Scientist: The target is a bacterial phosphoglycolate phosphatase.

Target sequence: MKVYDSYLFDADGTLFDTVDLICTCFDYISQKYANITVDRATIISGIGAPLRSQLITHLGPELDHEVILSDYLHYQLSIMEDKITPFPHVTETLAALKNAGKKLAVVTSRRRLSLDKILDATDTAKYFDVLITPEDTLKHKPEPEPALKAMALLGADRSSTVFTGDAHYDICSGASAGVDTIFVNWSHIERSSLPVQPTWAIDSLTELTLGLE

Starting binder: MKNIVIGFEPEVIGENDDDITYELEFYYEVEVDLEDIAEIVEKYDDISLEAVFPEIFNFGSYILYVRVKVSKDKVEDVEELKEEIKEYLEKLN

The two are predicted to dock like this:
């Protein structure tokens, strides 16, 4: 794998694992509104569909889904800091990149307040030179503007920048910005379904540290 | 037919001697043209748009954030604005 000078990262699904959060939230609403338990594998298989569709699938069409959605959203926010954890090797990879003098940015579809809480809870804020959230741009992923803004703030050269992510939002944004892209194979989305193929695909973040001096 | 939209209670996120800054928050499931939201806000002489942006929530589901500044004697217009944005989102296809 090529070694880059600047590394852009998506947050959710790339650096931070949200599966336990999602499963906990579904357990909460399933018990409260339907007095059932939906098994974890079934919940996980539904990730990637709109939340209302998942609620109808698991709880049926009869319940007041607006009430349930509102409760889900409030509950998720209240437990987010306890249930979002880094994927394997995140801290060691970010530290190795920083120790090698690399420039690091987050480019996320998650708002700033929420991102700040996650970075604080996981003790990872110190590794990033730039954070780009939806507040920072007029256009959003999959458009290139968020990646381009991160690069401008980093002073990054397009030819030595890579954007790592888990969804078409990331791969398309990076490709449209003219940078190399990395797809993470722990994504819930199949790589073959991407409308643009990534430059690389990886099974572990430690692959980013190969060839560092 | 009608899109599911949840408009949350406006939240005060800032205040000075003359103005209050509110954050309006909407759950929705269809893509929105943010310029349309800006045009709705522009209809209110006493409200200025400070930010409008989406957040992706659980794939295929979004939260719209609309931050507005309003003079303290016109805060009732914020609820009217909220309802107008909600109705707009409900009618999107």
């Amino acid at each position: 794998m090529k070694v880059y000078d600047s590394y852009l990262f998506d947050a959710d699904g790339t650096l931070f694992d949200t599966v336990d959060l999602i499963c906990t939230c579904f357990d909460y609403i399933s018990q409260k509104y339907a007095n059932i338990t939906v098994d974890r594998a079934t919940i996980i298989s539904g990730i990637g569909a709109p939340l209302r569709s998942q609620l109808i699938t698991h709880l049926g069409p009869e319940l007041d889904h607006e009430v349930i959605l509102s409760d889900y959203l409030h509950y998720q926010l209240s437990i987010m800091e306890d249930k979002i954890t880094p994927f394997p090797h995140v801290t060691e990879t970010l530290a190795a990149l920083k120790n090698a003098g690399k420039k690091l940015a987050v480019v996320t579809s998650r708002r700033r307040l929420s991102l700040d809480k996650i970075l604080d809870a996981t003790d990872t804020a110190k590794y990033f030179d730039v954070l780009i959230t939806p507040e920072d741009t007029l256009k959003h992923k999959p458009e290139p503007e968020p990646a381009l803004k991160a690069m401008a703030l980093l002073g990054a050269d397009r030819s030595s920048t890579v954007f790592t992510g888990d969804a078409h939002y990331d791969i398309c944004s990076g490709a449209s910005a003219g940078v190399d892209t990395i797809f993470v194979n722990w994504s819930h989305i199949e790589r073959s379904s991407l409308p643009v193929q990534p430059t690389w695909a990886i099974d572990s973040l430690t692959e980013l540290t190969l060839g560092l001096e | 037919m009608k899109n599911i939209v949840i408009g949350f209670e406006p939240e005060v996120i800032g205040e000075n001697d003359d103005d209050i800054t509110y954050e309006l928050e909407f759950y929705y499931e269809v893509e929105v043209d943010l310029e349309d939201i800006a045009e709705i806000v522009e209809k209110y002489d006493d409200i200025s748009l400070e930010a409008v942006f989406p957040e992706i929530f659980n794939f295929g589901s979004y939260i719209l954030y609309v931050r507005v500044k309003v003079s303290k004697d016109k805060v009732e217009d914020v609820e009217e604005l909220k309802e107008e944005i909600k109705e707009y989102l409900e009618k999107l296809n």

All structures and binding effects here come from computation, not measurement.

The first mutant changes binder Tyr27 to Arg and Phe59 to Glu. Tyr27 rests on target Leu69 and Leu73, Phe59 on target Gly48 and Ile189. What is the predicted binding consequence?

Colleague: A steep decline, with no reliable bound arrangement. Both changes put charge against nonpolar surface, so either could be responsible.

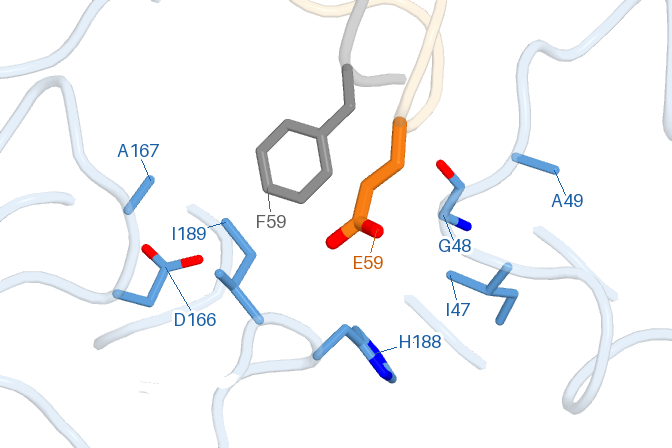
Phe59 to Glu near target Gly48 and Ile189, with the old side chain gray, the new one orange and target residues blue. Here and below, any dashes link polar atoms that lie close in one sampled model; the discussion ignores those that don't recur across predictions.

Scientist: Do Ile4 to Arg and Glu55 to Tyr help or hurt? Ile4 touches target Arg52 and Glu66; Glu55 lies against target Arg110 and Arg111, hydrogen-bonding to the latter's backbone.

Colleague: They hurt badly in the prediction, which again finds no convincing placement. Removing an acid beside two arginines is a plausible cause.

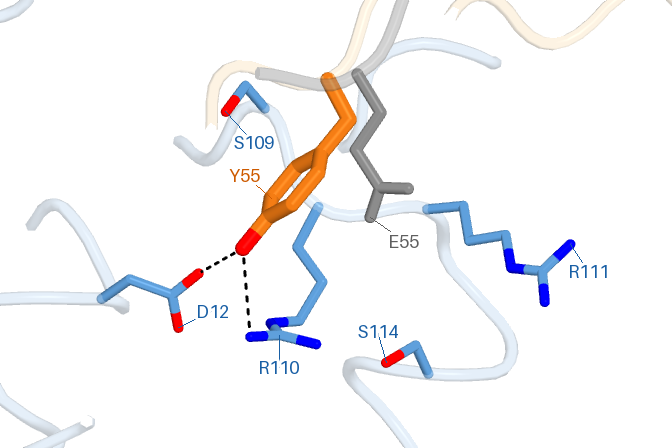
Glu55 to Tyr beside target Arg110 and Arg111.

Scientist: How is binding affected by Glu55 to Ile with Phe53 to Arg? Phe53 sits on target Pro134 and Glu135.

Colleague: Very negatively, by prediction, and the complex is too uncertain to read. The pair probably sacrifices both ring packing and charge complementarity.

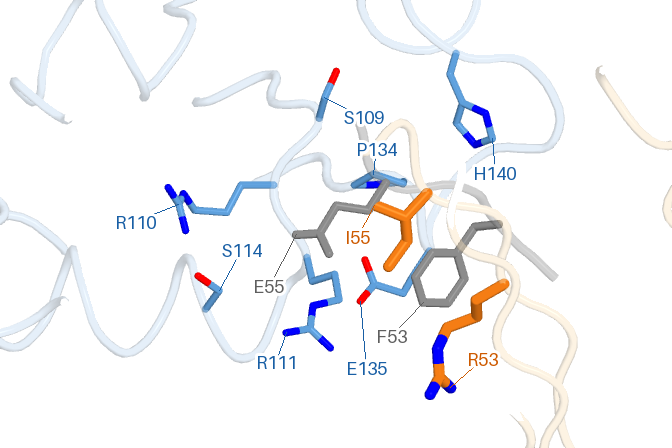
Glu55 to Ile and Phe53 to Arg near target Arg110, Arg111, Pro134 and Glu135.

Scientist: Take Pro54 to Phe and Tyr65 to Phe. Pro54 touches target His140, and Tyr65 hydrogen-bonds to target Arg111. True or false: this mutant binds less tightly than the parent.

Colleague: False; predicted binding is roughly equal, so the parent stays. The new rings touch those same residues, suggesting the lost hydrogen bond is dispensable.

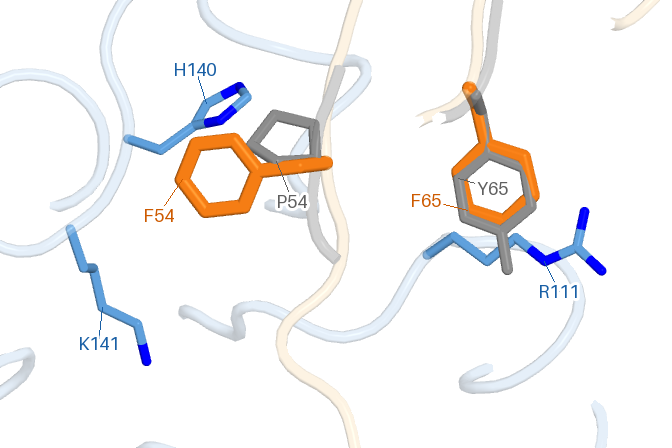
Pro54 to Phe and Tyr65 to Phe by target His140 and Arg111.

Scientist: Does Phe8 to Leu with Glu55 to Leu strengthen binding? Phe8 covers target Leu73 and His74, while Glu55 meets the arginine pair.

Colleague: No, modelled binding gets much weaker. Leu8 keeps only His74, Leu55 shifts to target Ser109, and binder Ile56 loses its backbone hydrogen bond to that serine. Each mutant lacking Glu55 has fared badly, which implicates the acid without isolating it.

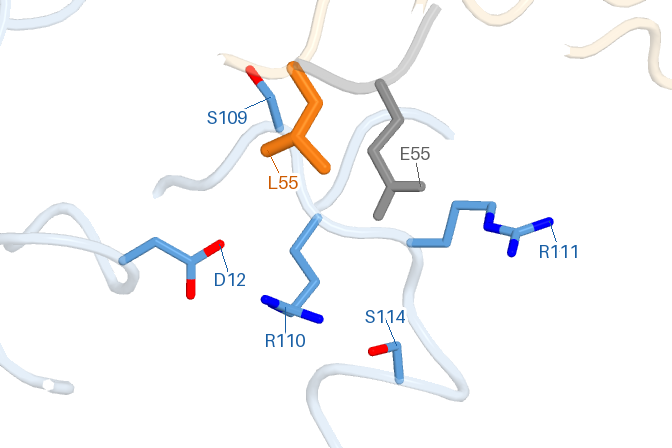
Glu55 to Leu near target Ser109, Arg110 and Arg111.

Scientist: Phe57 contacts target Leu51, Tyr72, Leu73 and Gln76, while Asn58 only grazes that area. With Phe57 to Arg and Asn58 to Phe, is the binder a weaker or stronger partner?

Colleague: Apparently neither, in the model. Arg57 lies by the like-charged target Arg110, while Phe58 takes over the vacated patch, perhaps compensating.

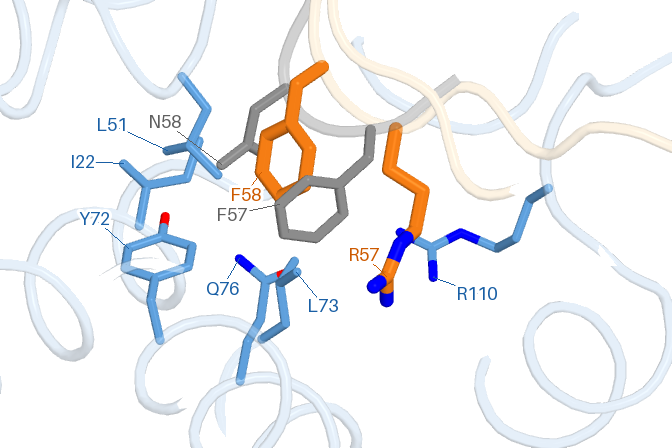
Phe57 to Arg and Asn58 to Phe near target Leu51, Tyr72, Leu73 and Arg110.

Scientist: What follows from Pro54 to Ser with Ile56 to Trp? Pro54 meets target His140; Ile56, besides its backbone bond, packs against target Ser109 and Tyr169.

Colleague: A predicted decline. Ser54 hardly reaches His140, and Trp56 keeps the backbone bond and Tyr169 but loses packing on Ser109. Lost contact or added bulk could explain it.

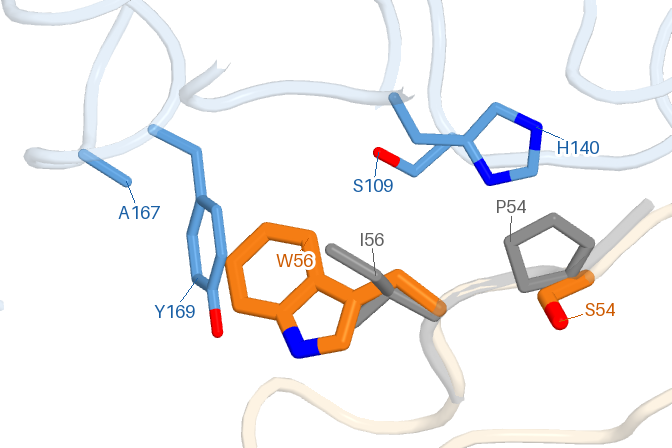
Ile56 to Trp and Pro54 to Ser near target Ser109, His140 and Tyr169.

Scientist: Do Ile4 to Lys and Ile6 to Val help or hurt? These loop residues touch target Arg52 and Glu66, and target Glu66, Leu69 and Ser70, respectively.

Colleague: Neither, computationally. Lys4 sits near the positive Arg52 and Val6 loses Ser70, but binder Glu29 gains a salt bridge to Arg52, possibly offsetting this.

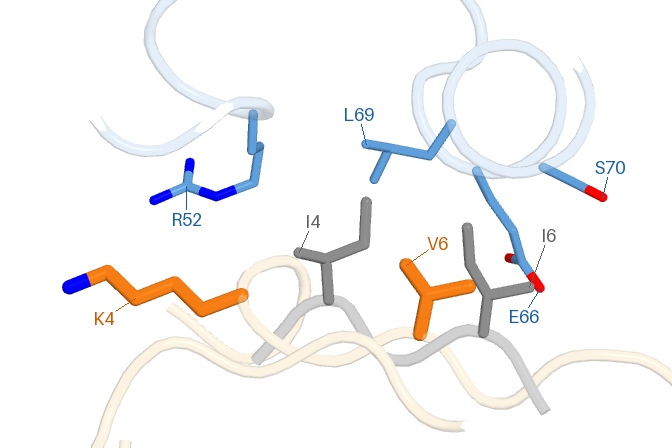
Ile4 to Lys and Ile6 to Val by target Arg52, Glu66, Leu69 and Ser70.

Scientist: How is binding affected by Phe53 to Asn, on target Pro134 and Glu135, with Asn58 to Trp at that lightly engaged position?

Colleague: The predicted effect is strongly negative. Trp58 makes broad contact, including target Ile22, Leu51 and Tyr72, yet Asn53 retains only Pro134. Losing the ring at 53 may outweigh those gains.

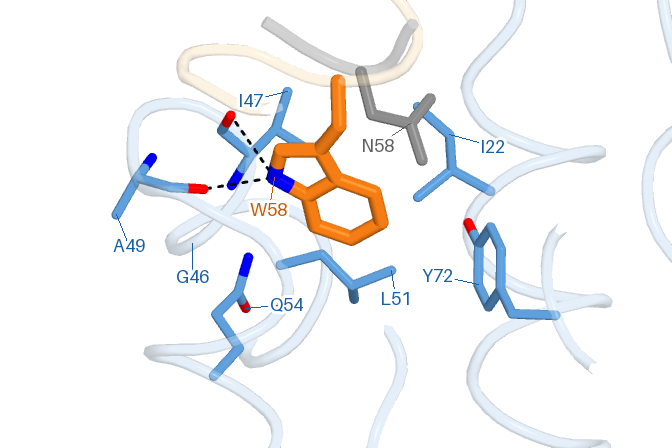
Asn58 to Trp among target Ile22, Ile47, Leu51 and Tyr72.

Scientist: Consider Glu23 to Lys and Tyr27 to Phe. Glu23 forms a salt bridge with target Arg111; Tyr27 lies on target Leu69 and Leu73. True or false: binding is weaker than the parent's.

Colleague: False; it is modelled as about equal. Phe27 adds target Leu51. Lys23 faces a like charge, but binder Glu25 now pairs with Arg111, perhaps cushioning the reversal.

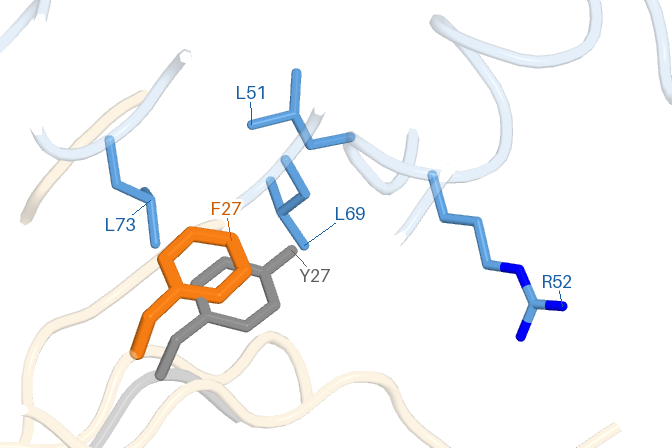
Tyr27 to Phe against target Leu51, Leu69 and Leu73.

Scientist: Does Tyr27 to Phe strengthen binding alongside Ile56 to Gln, at the position touching target Ser109 and Tyr169?

Colleague: Yes, predicted binding strengthens, and this becomes the parent. Phe27 again reaches all three target leucines, which plausibly suit a ring without a hydroxyl. Gln56 gives up packing but keeps the backbone bond to Ser109. The credit can't be divided between the changes.

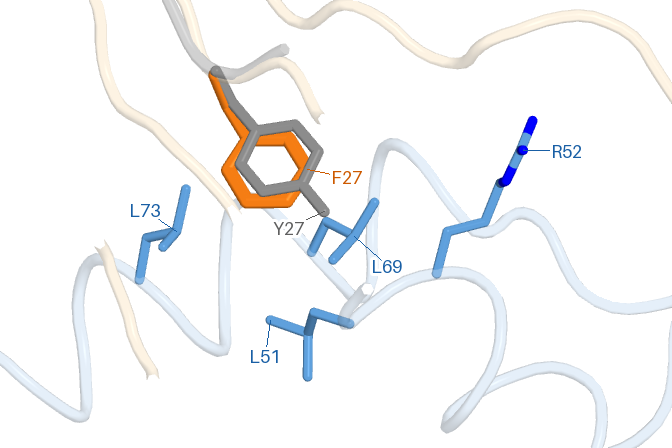
Tyr27 to Phe beside target Leu51, Arg52, Leu69 and Leu73.

Scientist: Ile6 now touches target Leu69 and Ser70, and Phe53 still covers target Pro134 and Glu135. Do Ile6 to Val and Phe53 to Asn make a weaker or stronger partner?

Colleague: Much weaker, the model suggests. Val6 loses Ser70 and Asn53 loses Glu135. Since Val6 was tolerated in an earlier pairing, suspicion falls on Asn53.

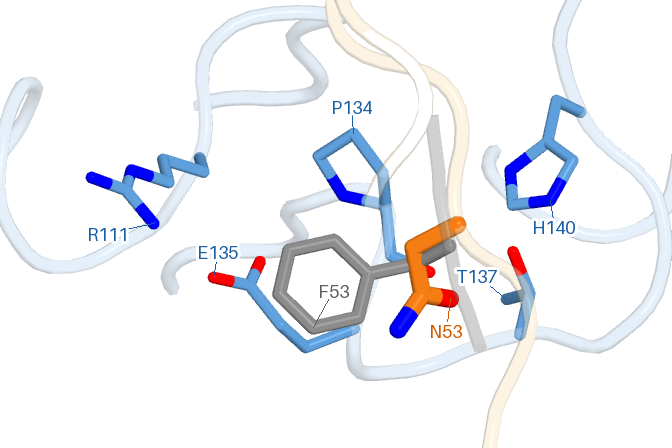
Phe53 to Asn by target Pro134 and Glu135.

Scientist: What is the consequence of Ile6 to Ala, at that same spot, with Tyr62 to Arg? Tyr62 just brushes target Tyr169.

Colleague: A decline in computed binding. Arg62 hydrogen-bonds to Tyr169, but Ala6 touches only target Glu66. Alanine may be too small to cover Leu69.

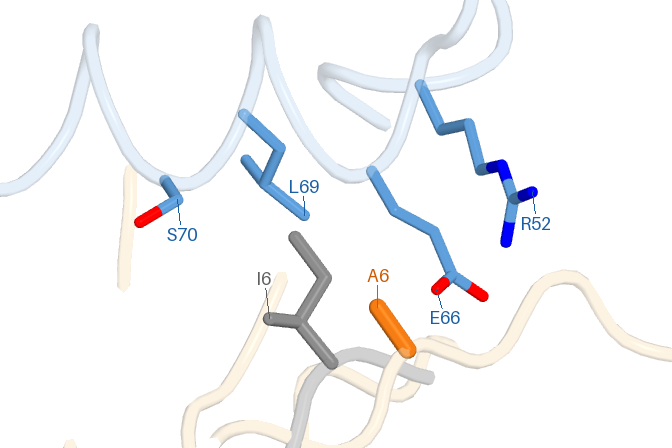
Ile6 to Ala near target Glu66, Leu69 and Ser70.

Scientist: Do Ile6 to Leu and Gln56 to Asn help or hurt? Ile6 meets target Leu69 and Ser70, and Gln56 has its backbone bond to target Ser109.

Colleague: Neither, as predicted. Leu6 keeps both contacts and adds target Glu66, while Asn56 preserves the bond. These conservative swaps seem to do the same jobs.

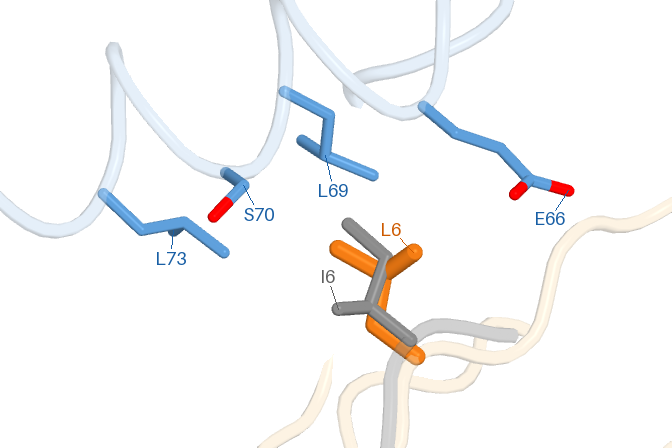
Ile6 to Leu along target Glu66, Leu69 and Ser70.

Scientist: How is binding affected by Leu34 to Met and Phe53 to Leu? Leu34, in a binder helix, skims target Leu138 and His140; Phe53 spans target Pro134 and Glu135.

Colleague: Very negatively, in the prediction. Met34 makes no lasting contact, and Leu53 loses Pro134. Position 53 probably needs more than hydrophobicity, since a flat ring stacks well on proline.

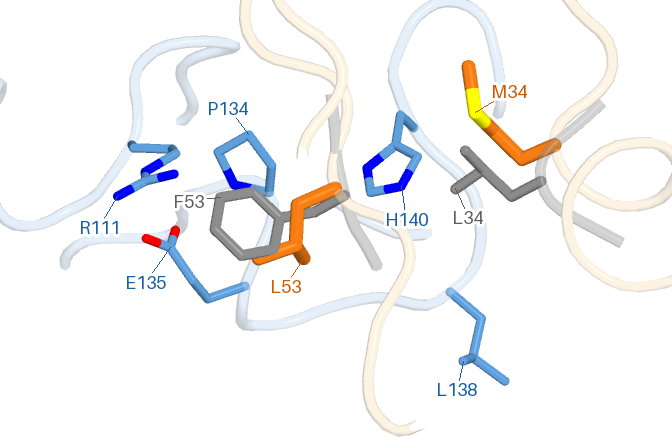
Phe53 to Leu and Leu34 to Met near target Pro134, Glu135, Leu138 and His140.

Scientist: Try Phe27 to Trp and Phe57 to Asn. Phe27 touches the three target leucines, Phe57 target Tyr72, Leu73 and Gln76. True or false: this binds less tightly than the parent.

Colleague: True, predicted binding is far weaker. Trp27 loses target Leu51, and Asn57 has no stable contact. An oversized ring, a polar residue by a greasy patch, or both may be responsible.

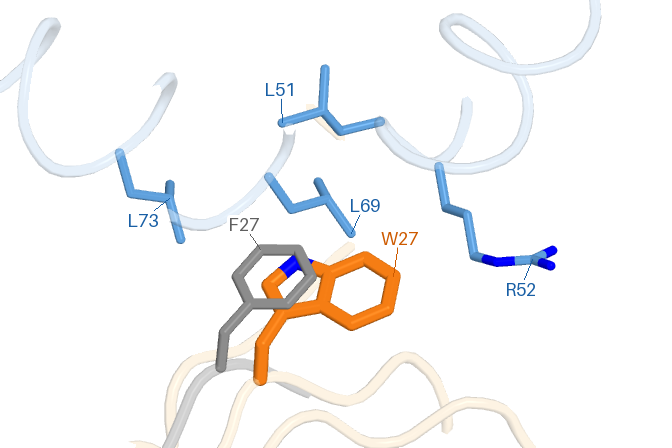
Phe27 to Trp by target Leu51, Leu69 and Leu73.

Scientist: Does Ala51 to Gln with Phe57 to Val strengthen binding? Binder Ala51 makes no consistent contact, and Phe57 lies on target Tyr72, Leu73 and Gln76.

Colleague: Yes, modelled binding strengthens, and both changes are kept. Gln51 hydrogen-bonds to the backbone of target Glu135. Val57 only grazes Leu73 and Gln76, while binder Asn58 gains target Leu51 and binder Phe59 gains target Gly48 and Ile189. The new bond may help, or the smaller residue may let its neighbours settle.

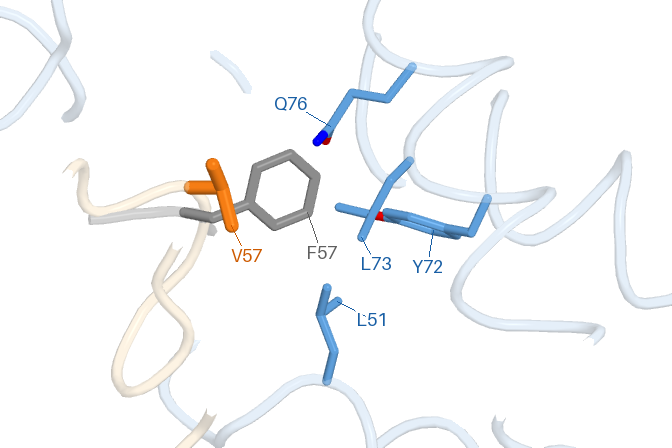
Phe57 to Val near target Leu51, Tyr72, Leu73 and Gln76.

Scientist: Which design comes out best overall?

Colleague: That one, carrying Tyr27 to Phe, Ala51 to Gln, Ile56 to Gln and Phe57 to Val. Its interface is confidently modelled, and its predicted binding is far better than the starting design's.

Final binder: MKNIVIGFEPEVIGENDDDITYELEFFYEVEVDLEDIAEIVEKYDDISLEQVFPEQVNFGSYILYVRVKVSKDKVEDVEELKEEIKEYLEKLN

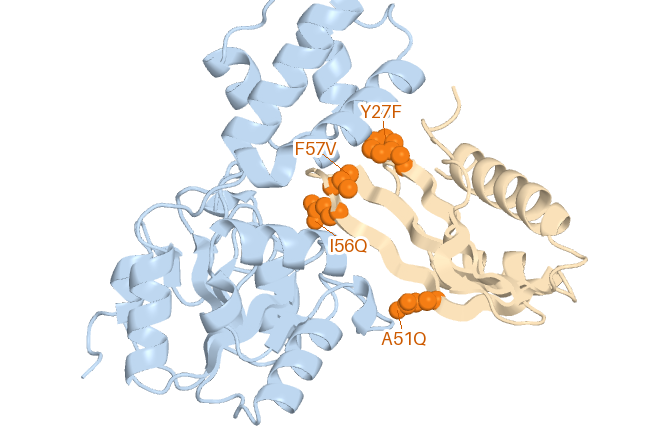
The whole final complex, with the target pale blue, the binder pale orange and side chains that differ from the start as orange spheres.

Scientist: So what does this target want from a binder?

Colleague: Changes came in pairs, so single positions are inferences. The predictions favor a binder strand with Phe53 on target Pro134 and Glu135, acidic Glu55 beside target Arg110 and Arg111, and a backbone bond from position 56 to target Ser109, where Gln or Asn serves. The best design adds Gln51 to reach the target's backbone.

Elsewhere, they favor nonpolar coverage: Phe27 on target Leu51, Leu69 and Leu73, a branched aliphatic residue at binder position 6 on target Leu69, and Phe59 by target Gly48 and Ile189. Position 57 needs no ring, at least alongside Gln51.

They argue most consistently against replacing Phe53 or Glu55, and more tentatively against charges at 27 and 59, Trp at 27 or 56, Asn at 57 and Ala at 6. Extra contacts elsewhere did not rescue predicted binding once Phe53 or Glu55 was gone.